Side-chain substitutions in a nanobody against the ATP synthase epsilon chain

The nanobody covered a surface of the ATP synthase epsilon chain formed by strands and adjoining loops, where aliphatic side chains lay among polar and charged residues. All structures and binding outcomes described here came from computation, not experiment.

Target sequence: MAATSALTVSVVAADKEVWSGQASIVIAKTTEGEIGILPGHEPMLALLAQGEIEVRITPLDGPKVSVSADNGFLSVENNNVAIVAALAELVS

Starting nanobody: QVQLVESGGGVVQPGRSLRLSCAASGFTISGYFLGWYRQAPGKQRELVARILGNGAYINYADSVKGRFTISRDNSKNTMYLQMNSLKPEDTAVYYCAATKPGIPLDKPNYWGQGTQVTVSS

Here is the predicted structure of the unmutated complex.
């Protein structure tokens, strides 16, 4: 059985977690262009675009979240999305 | 066999409306980023509107905001573009397109053949 599932997202800067939660979509700018990630995505590793970029997250519950990230990467596996960057912060 | 087929184009006077349809076959639209693009003679193809299949992500070009509405009907596997208050500068061939998750949004995997929209008096 495969139910509609969610992404488990973790945004980590250097030494701390900046944000985590369940999400339906993550949108991020990579060196190949802007991409969107949905639940069920196959394993993937991508470099985030050079410079400060915005990662947009649509949580399952709550308002949309934006994270500013610099010098990082995005990985996806088993609905786990990790965004790891040298610098990252919530944009509010 | 993946196929996208546009319909609903035509010749209309300025200020009038048209509704474009994009019927998909060979895949289910709900898991894709869908979009409408247009290309006027002598110009580059440009994004008009984009929608993720369930409606969680919608984006419009500035030139059509407030006039055009993108939507979808998953039961008919069809995407729509409602075009209101049409202007001569909206004249173009309109294409529907689909992009898989994880692929750059500006590089759709599938394209329709296009439908002509002409706005003239």
């Amino acid at each position: 059985m495969a139910a509609t599932s969610a992404l488990t997202v973790s945004v980590v800067a250097a030494d701390k977690e900046v944000w985590s939660g369940q999400a339906s979509i993550v949108i991020a700018k990579t060196t190949e262009g802007e991409i969107g990630i949905l639940p069920g995505h196959e394993p993937m590793l991508a470099l985030l675009a050079q410079g400060e970029i915005e990662v947009r997250i649509t949580p399952l519950d709550g308002p949309k979240v934006s994270v500013s990230a610099d010098n990082g990467f995005l990985s996806v596996e088993n609905n786990n999305v990790a965004i790891v960057a040298a610098l990252a912060e919530l944009v509010s | 066999q993946v196929q996208l087929v546009e319909s609903g184009g035509g010749v209309v006077q300025p200020g009038r409306s048209l509704r474009l349809s994009c019927a998909a076959s060979g895949f289910t639209i709900s898991g894709y980023f869908l979009g409408w693009y247009r290309q006027a003679p002598g110009k580059q193809r440009e994004l008009v509107a984009r929608i993720l299949g369930n409606g969680a992500y919608i984006n419009y070009a500035d030139s059509v905001k407030g006039r055009f509405t993108i939507s979808r009907d998953n039961s008919k596997n069809t995407m729509y573009l409602q075009m209101n208050s049409l202007k001569p500068e909206d004249t173009a061939v309109y294409y529907c397109a689909a992009t898989k998750p994880g692929i750059p949004l500006d590089k759709p995997n599938y394209w329709g053949q296009g439908t002509q929209v002409t706005v003239s008096s």

Residues were numbered sequentially along each chain, not by an antibody scheme.

The first design changed binder proline 101 to asparagine in CDR3, the third binding loop. The proline had rested on target Leu38, with its backbone hydrogen-bonded to His41. Predicted affinity was higher, and the substitution was kept. Asn101 preserved these contacts, packed against His41 and hydrogen-bonded to the Leu38 backbone, probably helping by supplying a donor that proline lacks.

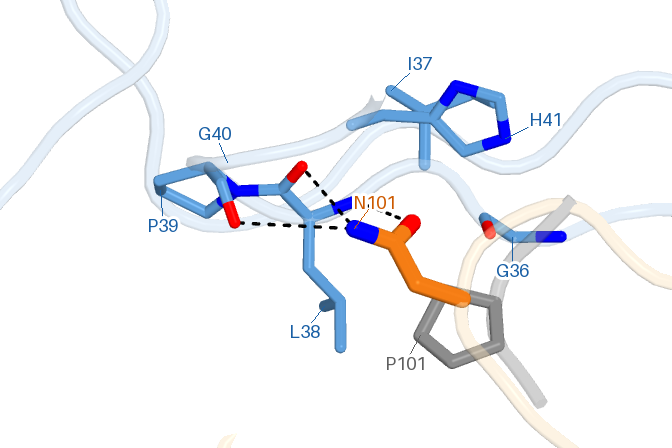
Proline 101 to asparagine near target Leu38 and His41, with the old side chain gray, the new one orange and target residues blue. These views use one predicted model apiece and draw its polar contacts as dashes; the text follows the consensus of the predictions, so the two can differ.

In CDR1, binder phenylalanine 33, which by then touched target Ile25, Ile27, Gly36 and Leu38, was changed to methionine. The design ranked far lower and was dropped. The model could not place it reliably, so any need for a ring here remained conjecture.

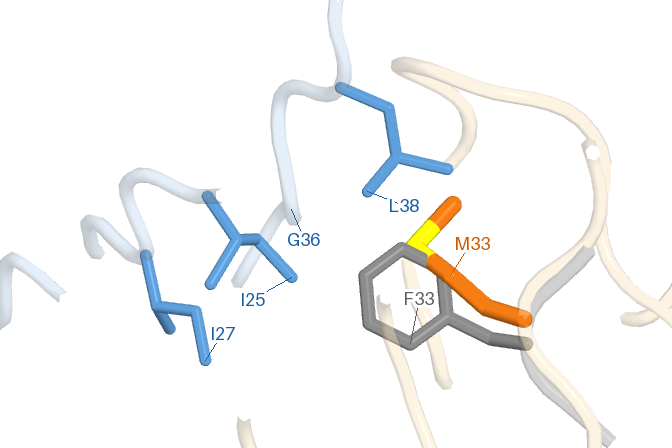
Phenylalanine 33 to methionine, with target Ile25, Ile27, Gly36 and Leu38.

Against the same patch, binder phenylalanine 33 was next changed to histidine. The predicted effect was positive, making this the best design so far. His33 gave up the isoleucines but still lay against target Gly36 and Leu38, and it hydrogen-bonded to the Gly36 backbone. A polar ring plausibly suited the main chain left accessible by glycine.

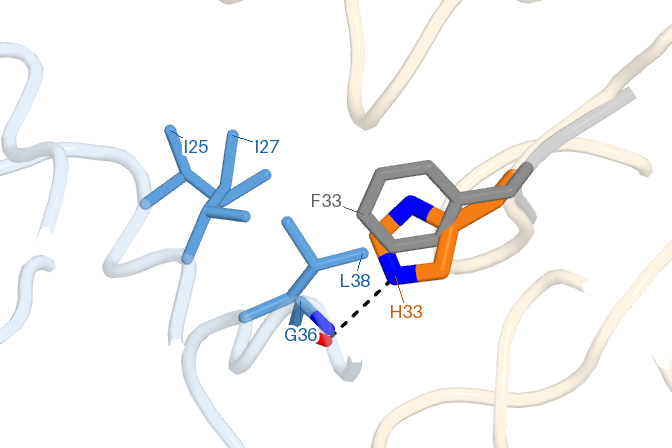
Phenylalanine 33 to histidine, with target Ile25, Ile27, Gly36 and Leu38.

Binder asparagine 101, now bonded to the backbone of target Leu38 and Pro39 and resting against Leu38 and His41, was changed to glutamine. This design was predicted to bind worse, so asparagine stayed. The contacts were the same and offered no explanation, although a longer, more flexible side chain may cost more to hold in place.

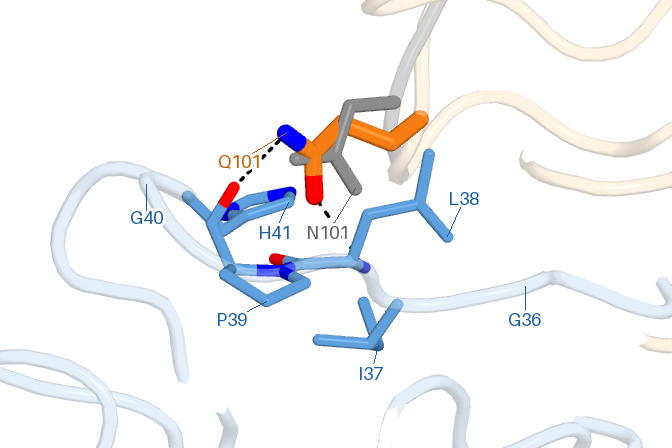
Asparagine 101 to glutamine, with target Leu38, Pro39 and His41.

The next design changed binder histidine 33 to phenylalanine and, in CDR2, leucine 52 to aspartate. The histidine had engaged target Gly36 and Leu38, and the leucine Ile25 and Ile27. Predicted affinity was much lower, and neither substitution was kept. Phe33 regained the isoleucines but lost the Gly36 hydrogen bond, while Asp52 touched only Ile25. A charge against this nonpolar patch may have added to the cost of removing histidine.

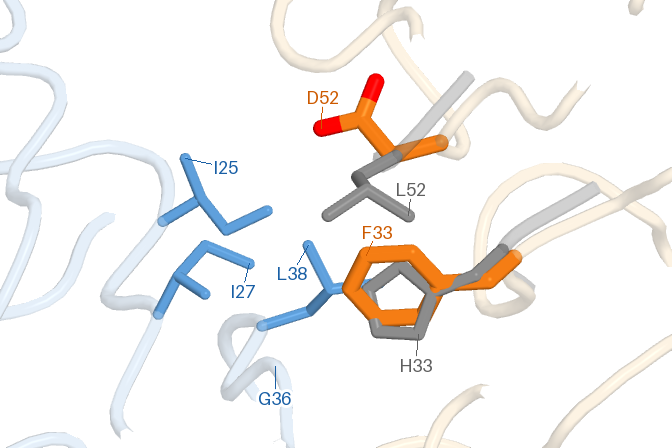
Histidine 33 to phenylalanine and leucine 52 to aspartate, with target Ile25, Ile27, Gly36 and Leu38.

Binder alanine 56 was changed to proline. The alanine had touched target Ile25 and Thr58, and its backbone had hydrogen-bonded to Thr58 and Lys64. The design ranked lower and was set aside. Pro56 retained these contacts except the Thr58 bond, and its ring may have constrained CDR2 unfavorably.

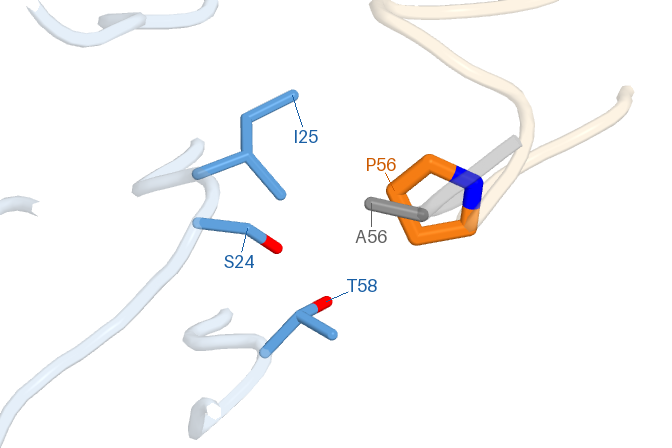
Alanine 56 to proline, with target Ser24, Ile25 and Thr58.

Binder proline 104, which lay against target Glu32 and Ile35, was changed to tyrosine. Predicted affinity was about the same, and proline was retained. Tyr104 additionally reached target Thr30, Gly33 and Met44, and binder Arg50 formed a salt bridge with target Glu34. Losses elsewhere, including the backbone bond between binder Gly102 and target Gly36, may have offset these gains.

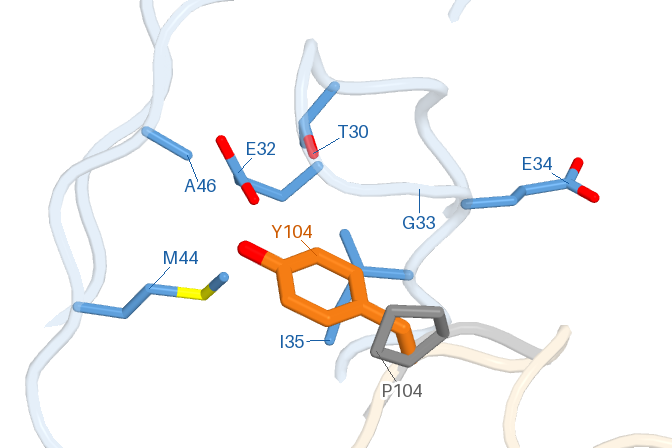
Proline 104 to tyrosine, with target Thr30, Glu32, Gly33, Ile35 and Met44.

Binder glycine 102 to asparagine was then combined with proline 104 to leucine. The glycine had bonded backbone to backbone with target Gly36, while the proline had touched Glu32 and Ile35. The predicted effect was strongly negative, and the pair was discarded. Asn102 bonded to target Glu42 instead of Gly36, and Leu104 exchanged Ile35 for Gly33. Disturbed main-chain pairing may have contributed, but the preceding design had lost the same bond without a net penalty.

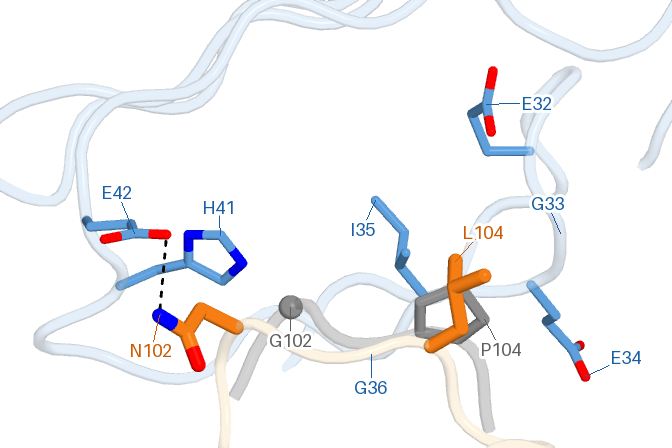
Glycine 102 to asparagine and proline 104 to leucine, with target Glu32, Gly33, Ile35, Gly36 and Glu42.

Binder asparagine 101, the partner of the target backbone at Leu38 and Pro39, was changed to leucine. By the model, this design was far less likely to bind, and it was dropped. No dependable arrangement of the complex emerged. Leucine is similar in size but has no side-chain hydrogen-bonding group, suggesting that the amide mattered.

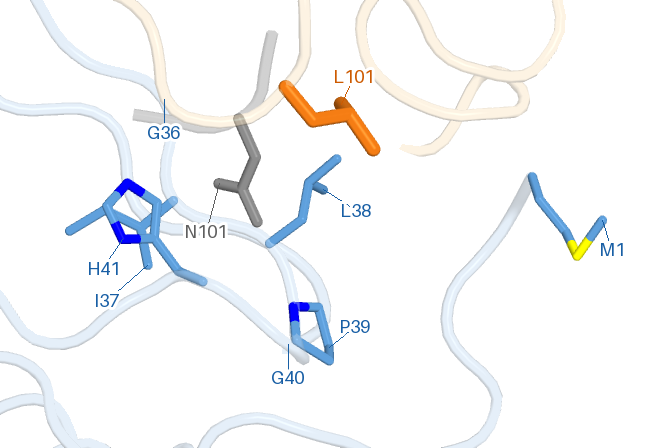
Asparagine 101 to leucine, with target Leu38, Pro39 and His41.

Binder alanine 56, in contact with target Ile25, Thr58 and Lys64, was changed to tyrosine. The ranking was essentially unchanged, so alanine remained. Tyr56 lay against target Ser24, Ile25 and Leu38 and kept the backbone bond to Lys64. It too lacked the Thr58 bond, so that loss alone probably did not explain the result with proline.

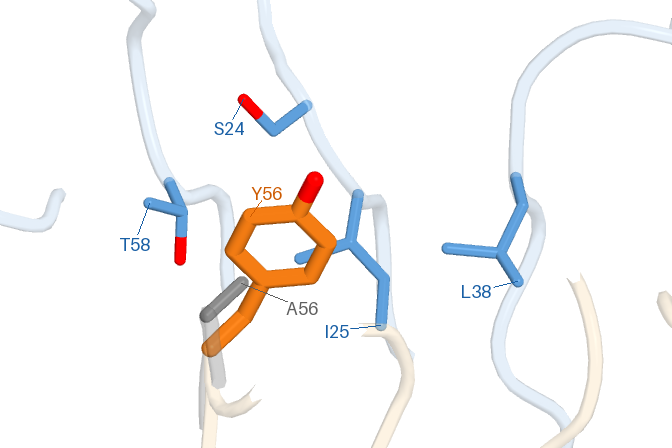
Alanine 56 to tyrosine, with target Ser24, Ile25, Leu38 and Thr58.

Another design paired binder leucine 52 to tyrosine with tyrosine 57 to aspartate. Leu52 had touched target Ile25 and Ile27, and Tyr57 had touched Ile27 and Arg56. Predicted affinity was much higher, and this became the best design so far. Tyr52 covered the same isoleucines, while Asp57 stayed against target Ile27, hydrogen-bonded to Thr58 and formed a salt bridge with Lys64. Binder Asn54 also settled against target Ser24 and Ile25, bonding to the serine. Complementary polar contacts around a still-covered nonpolar patch probably helped, though neither substitution was tested alone.

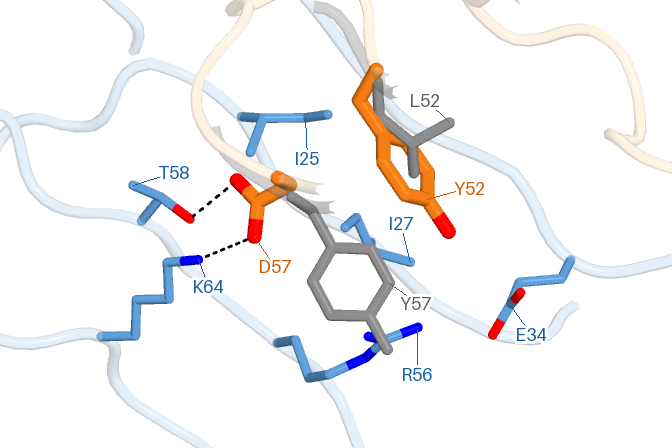
Leucine 52 to tyrosine and tyrosine 57 to aspartate, with target Ile25, Ile27, Arg56, Thr58 and Lys64.

Binder histidine 33 to glutamine was tried with asparagine 54 to isoleucine. The histidine had bonded to target Gly36, and the asparagine to Ser24. The design ranked far lower and was not kept. Its position on the target was too uncertain to assign contacts, and removal of either the ring at 33 or the amide at 54 could have been responsible.

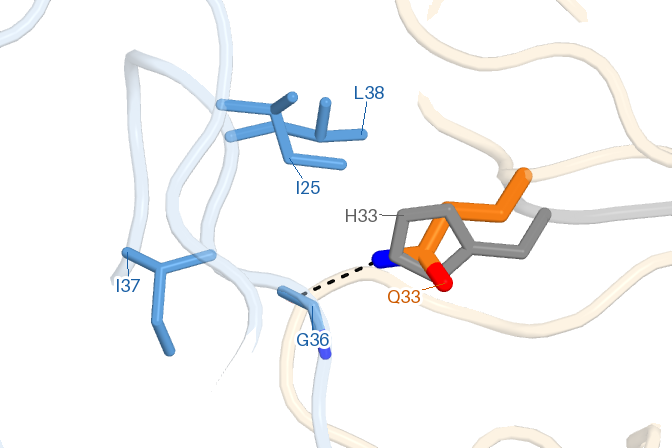
Histidine 33 to glutamine, with target Ile25, Gly36, Ile37 and Leu38.

Next, binder tyrosine 52 to tryptophan accompanied asparagine 101 to proline. The tyrosine had covered target Ile25 and Ile27, and the asparagine had bonded to the Leu38 and Pro39 backbone. The combination was predicted to bind much worse and was discarded. Trp52 spread onto target Glu34, Ile35 and Gly36, but binder Asn54 lost its contacts, and Pro101 lacked the side-chain hydrogen bonds. Wider packing apparently did not compensate.

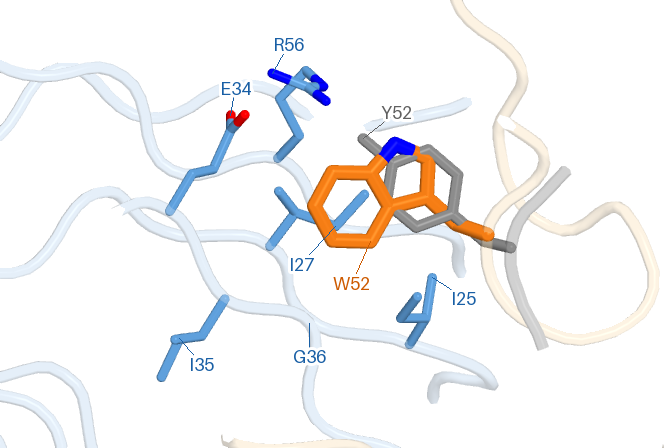
Tyrosine 52 to tryptophan, with target Ile25, Ile27, Glu34, Ile35 and Gly36.

Binder glycine 102 to valine was combined with leucine 105 to arginine. Their backbones had paired with target Gly36 and Glu34, respectively, and the leucine had also lain against Glu34 and Ile35. Predicted affinity was far lower, and both original residues stayed. Val102 only grazed target His41, as Arg105 did Glu32, and the backbone pairing disappeared. CDR3 probably no longer fitted closely along the strand, though the substitutions' separate effects were unknown.

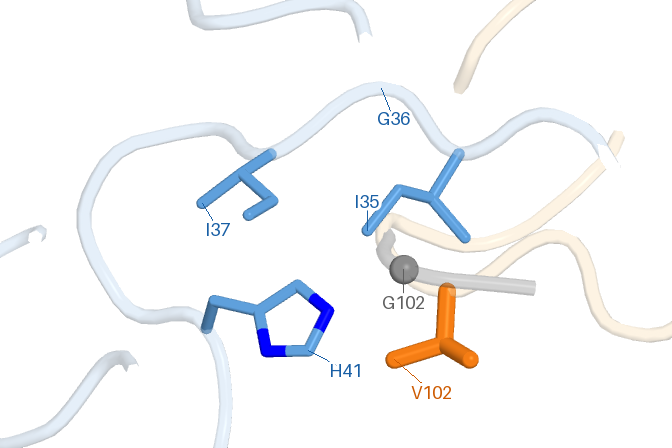
Glycine 102 to valine, with target Ile35, Gly36, Ile37 and His41.

Binder asparagine 54, which bonded to target Ser24 and touched Ile25, was changed to lysine. The predicted effect was large and negative, so asparagine was retained. Lys54 found no consistent partner, and binder Asp57 lost its bond to target Thr58. A long, charged side chain seemingly could not replace the short amide.

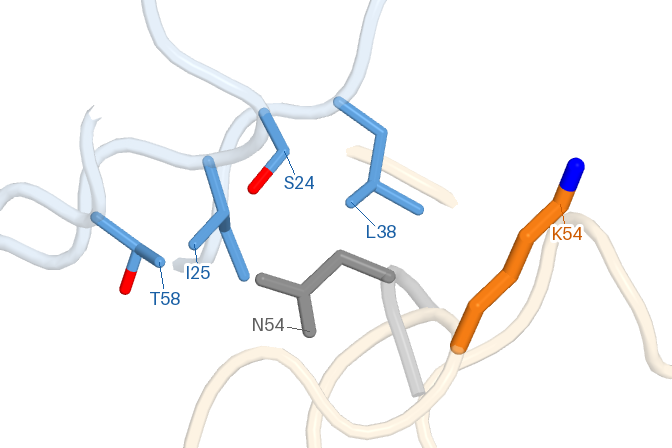
Asparagine 54 to lysine, with target Ser24, Ile25, Leu38 and Thr58.

Binder tyrosine 52, lying over target Ile25 and Ile27, was changed to arginine. The model judged this design much less likely to bind, and it was dropped. Arg52 kept target Ile27 and formed a salt bridge with Glu34, but left Ile25 and came close to Arg56, while binder Asn54 disengaged. Repulsion between the arginines and the lost contacts probably outweighed the salt bridge.

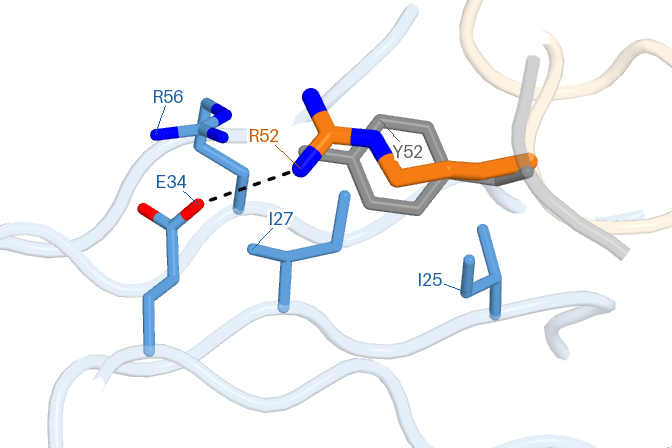
Tyrosine 52 to arginine, with target Ile25, Ile27, Glu34 and Arg56.

The best design overall carried phenylalanine 33 to histidine, leucine 52 to tyrosine, tyrosine 57 to aspartate and proline 101 to asparagine. It ranked far higher than the starting nanobody, and its interface was modelled with confidence.

Final nanobody: QVQLVESGGGVVQPGRSLRLSCAASGFTISGYHLGWYRQAPGKQRELVARIYGNGADINYADSVKGRFTISRDNSKNTMYLQMNSLKPEDTAVYYCAATKNGIPLDKPNYWGQGTQVTVSS

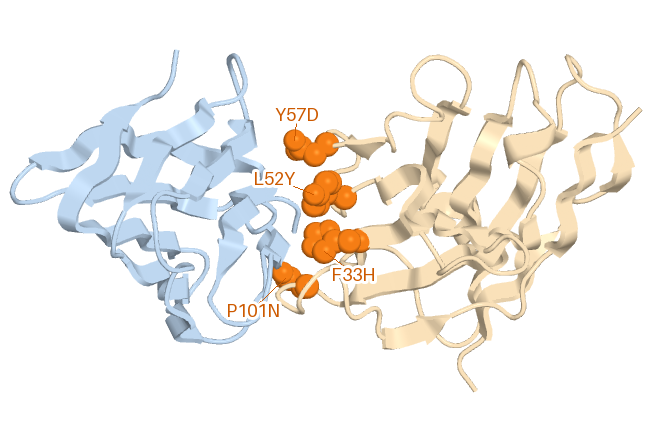
The whole final complex, with the target pale blue, the binder pale orange and side chains that differ from the start as orange spheres.

Overall, the predictions favored a binder that hydrogen-bonded to the target's main chain between Glu34 and Pro39. This involved a polar ring at binder position 33 and a short amide at 101, with Gly102 and Leu105 supplying backbone pairing. Around target Ile25 and Ile27, they favored binder tyrosine at 52 together with aspartate at 57, which faced target Thr58 and Lys64, and asparagine at 54, which faced target Ser24. Binder positions 56 and 104 accepted tyrosine without benefit. The predictions disfavored methionine at 33, charge at 52, lysine at 54, proline at 56 and longer or nonpolar side chains at 101. Replacing Gly102 or Leu105 was also disfavored, though tested only in combinations. Broader packing or a salt bridge to target Glu34 brought no predicted gain in designs that lost existing hydrogen bonds.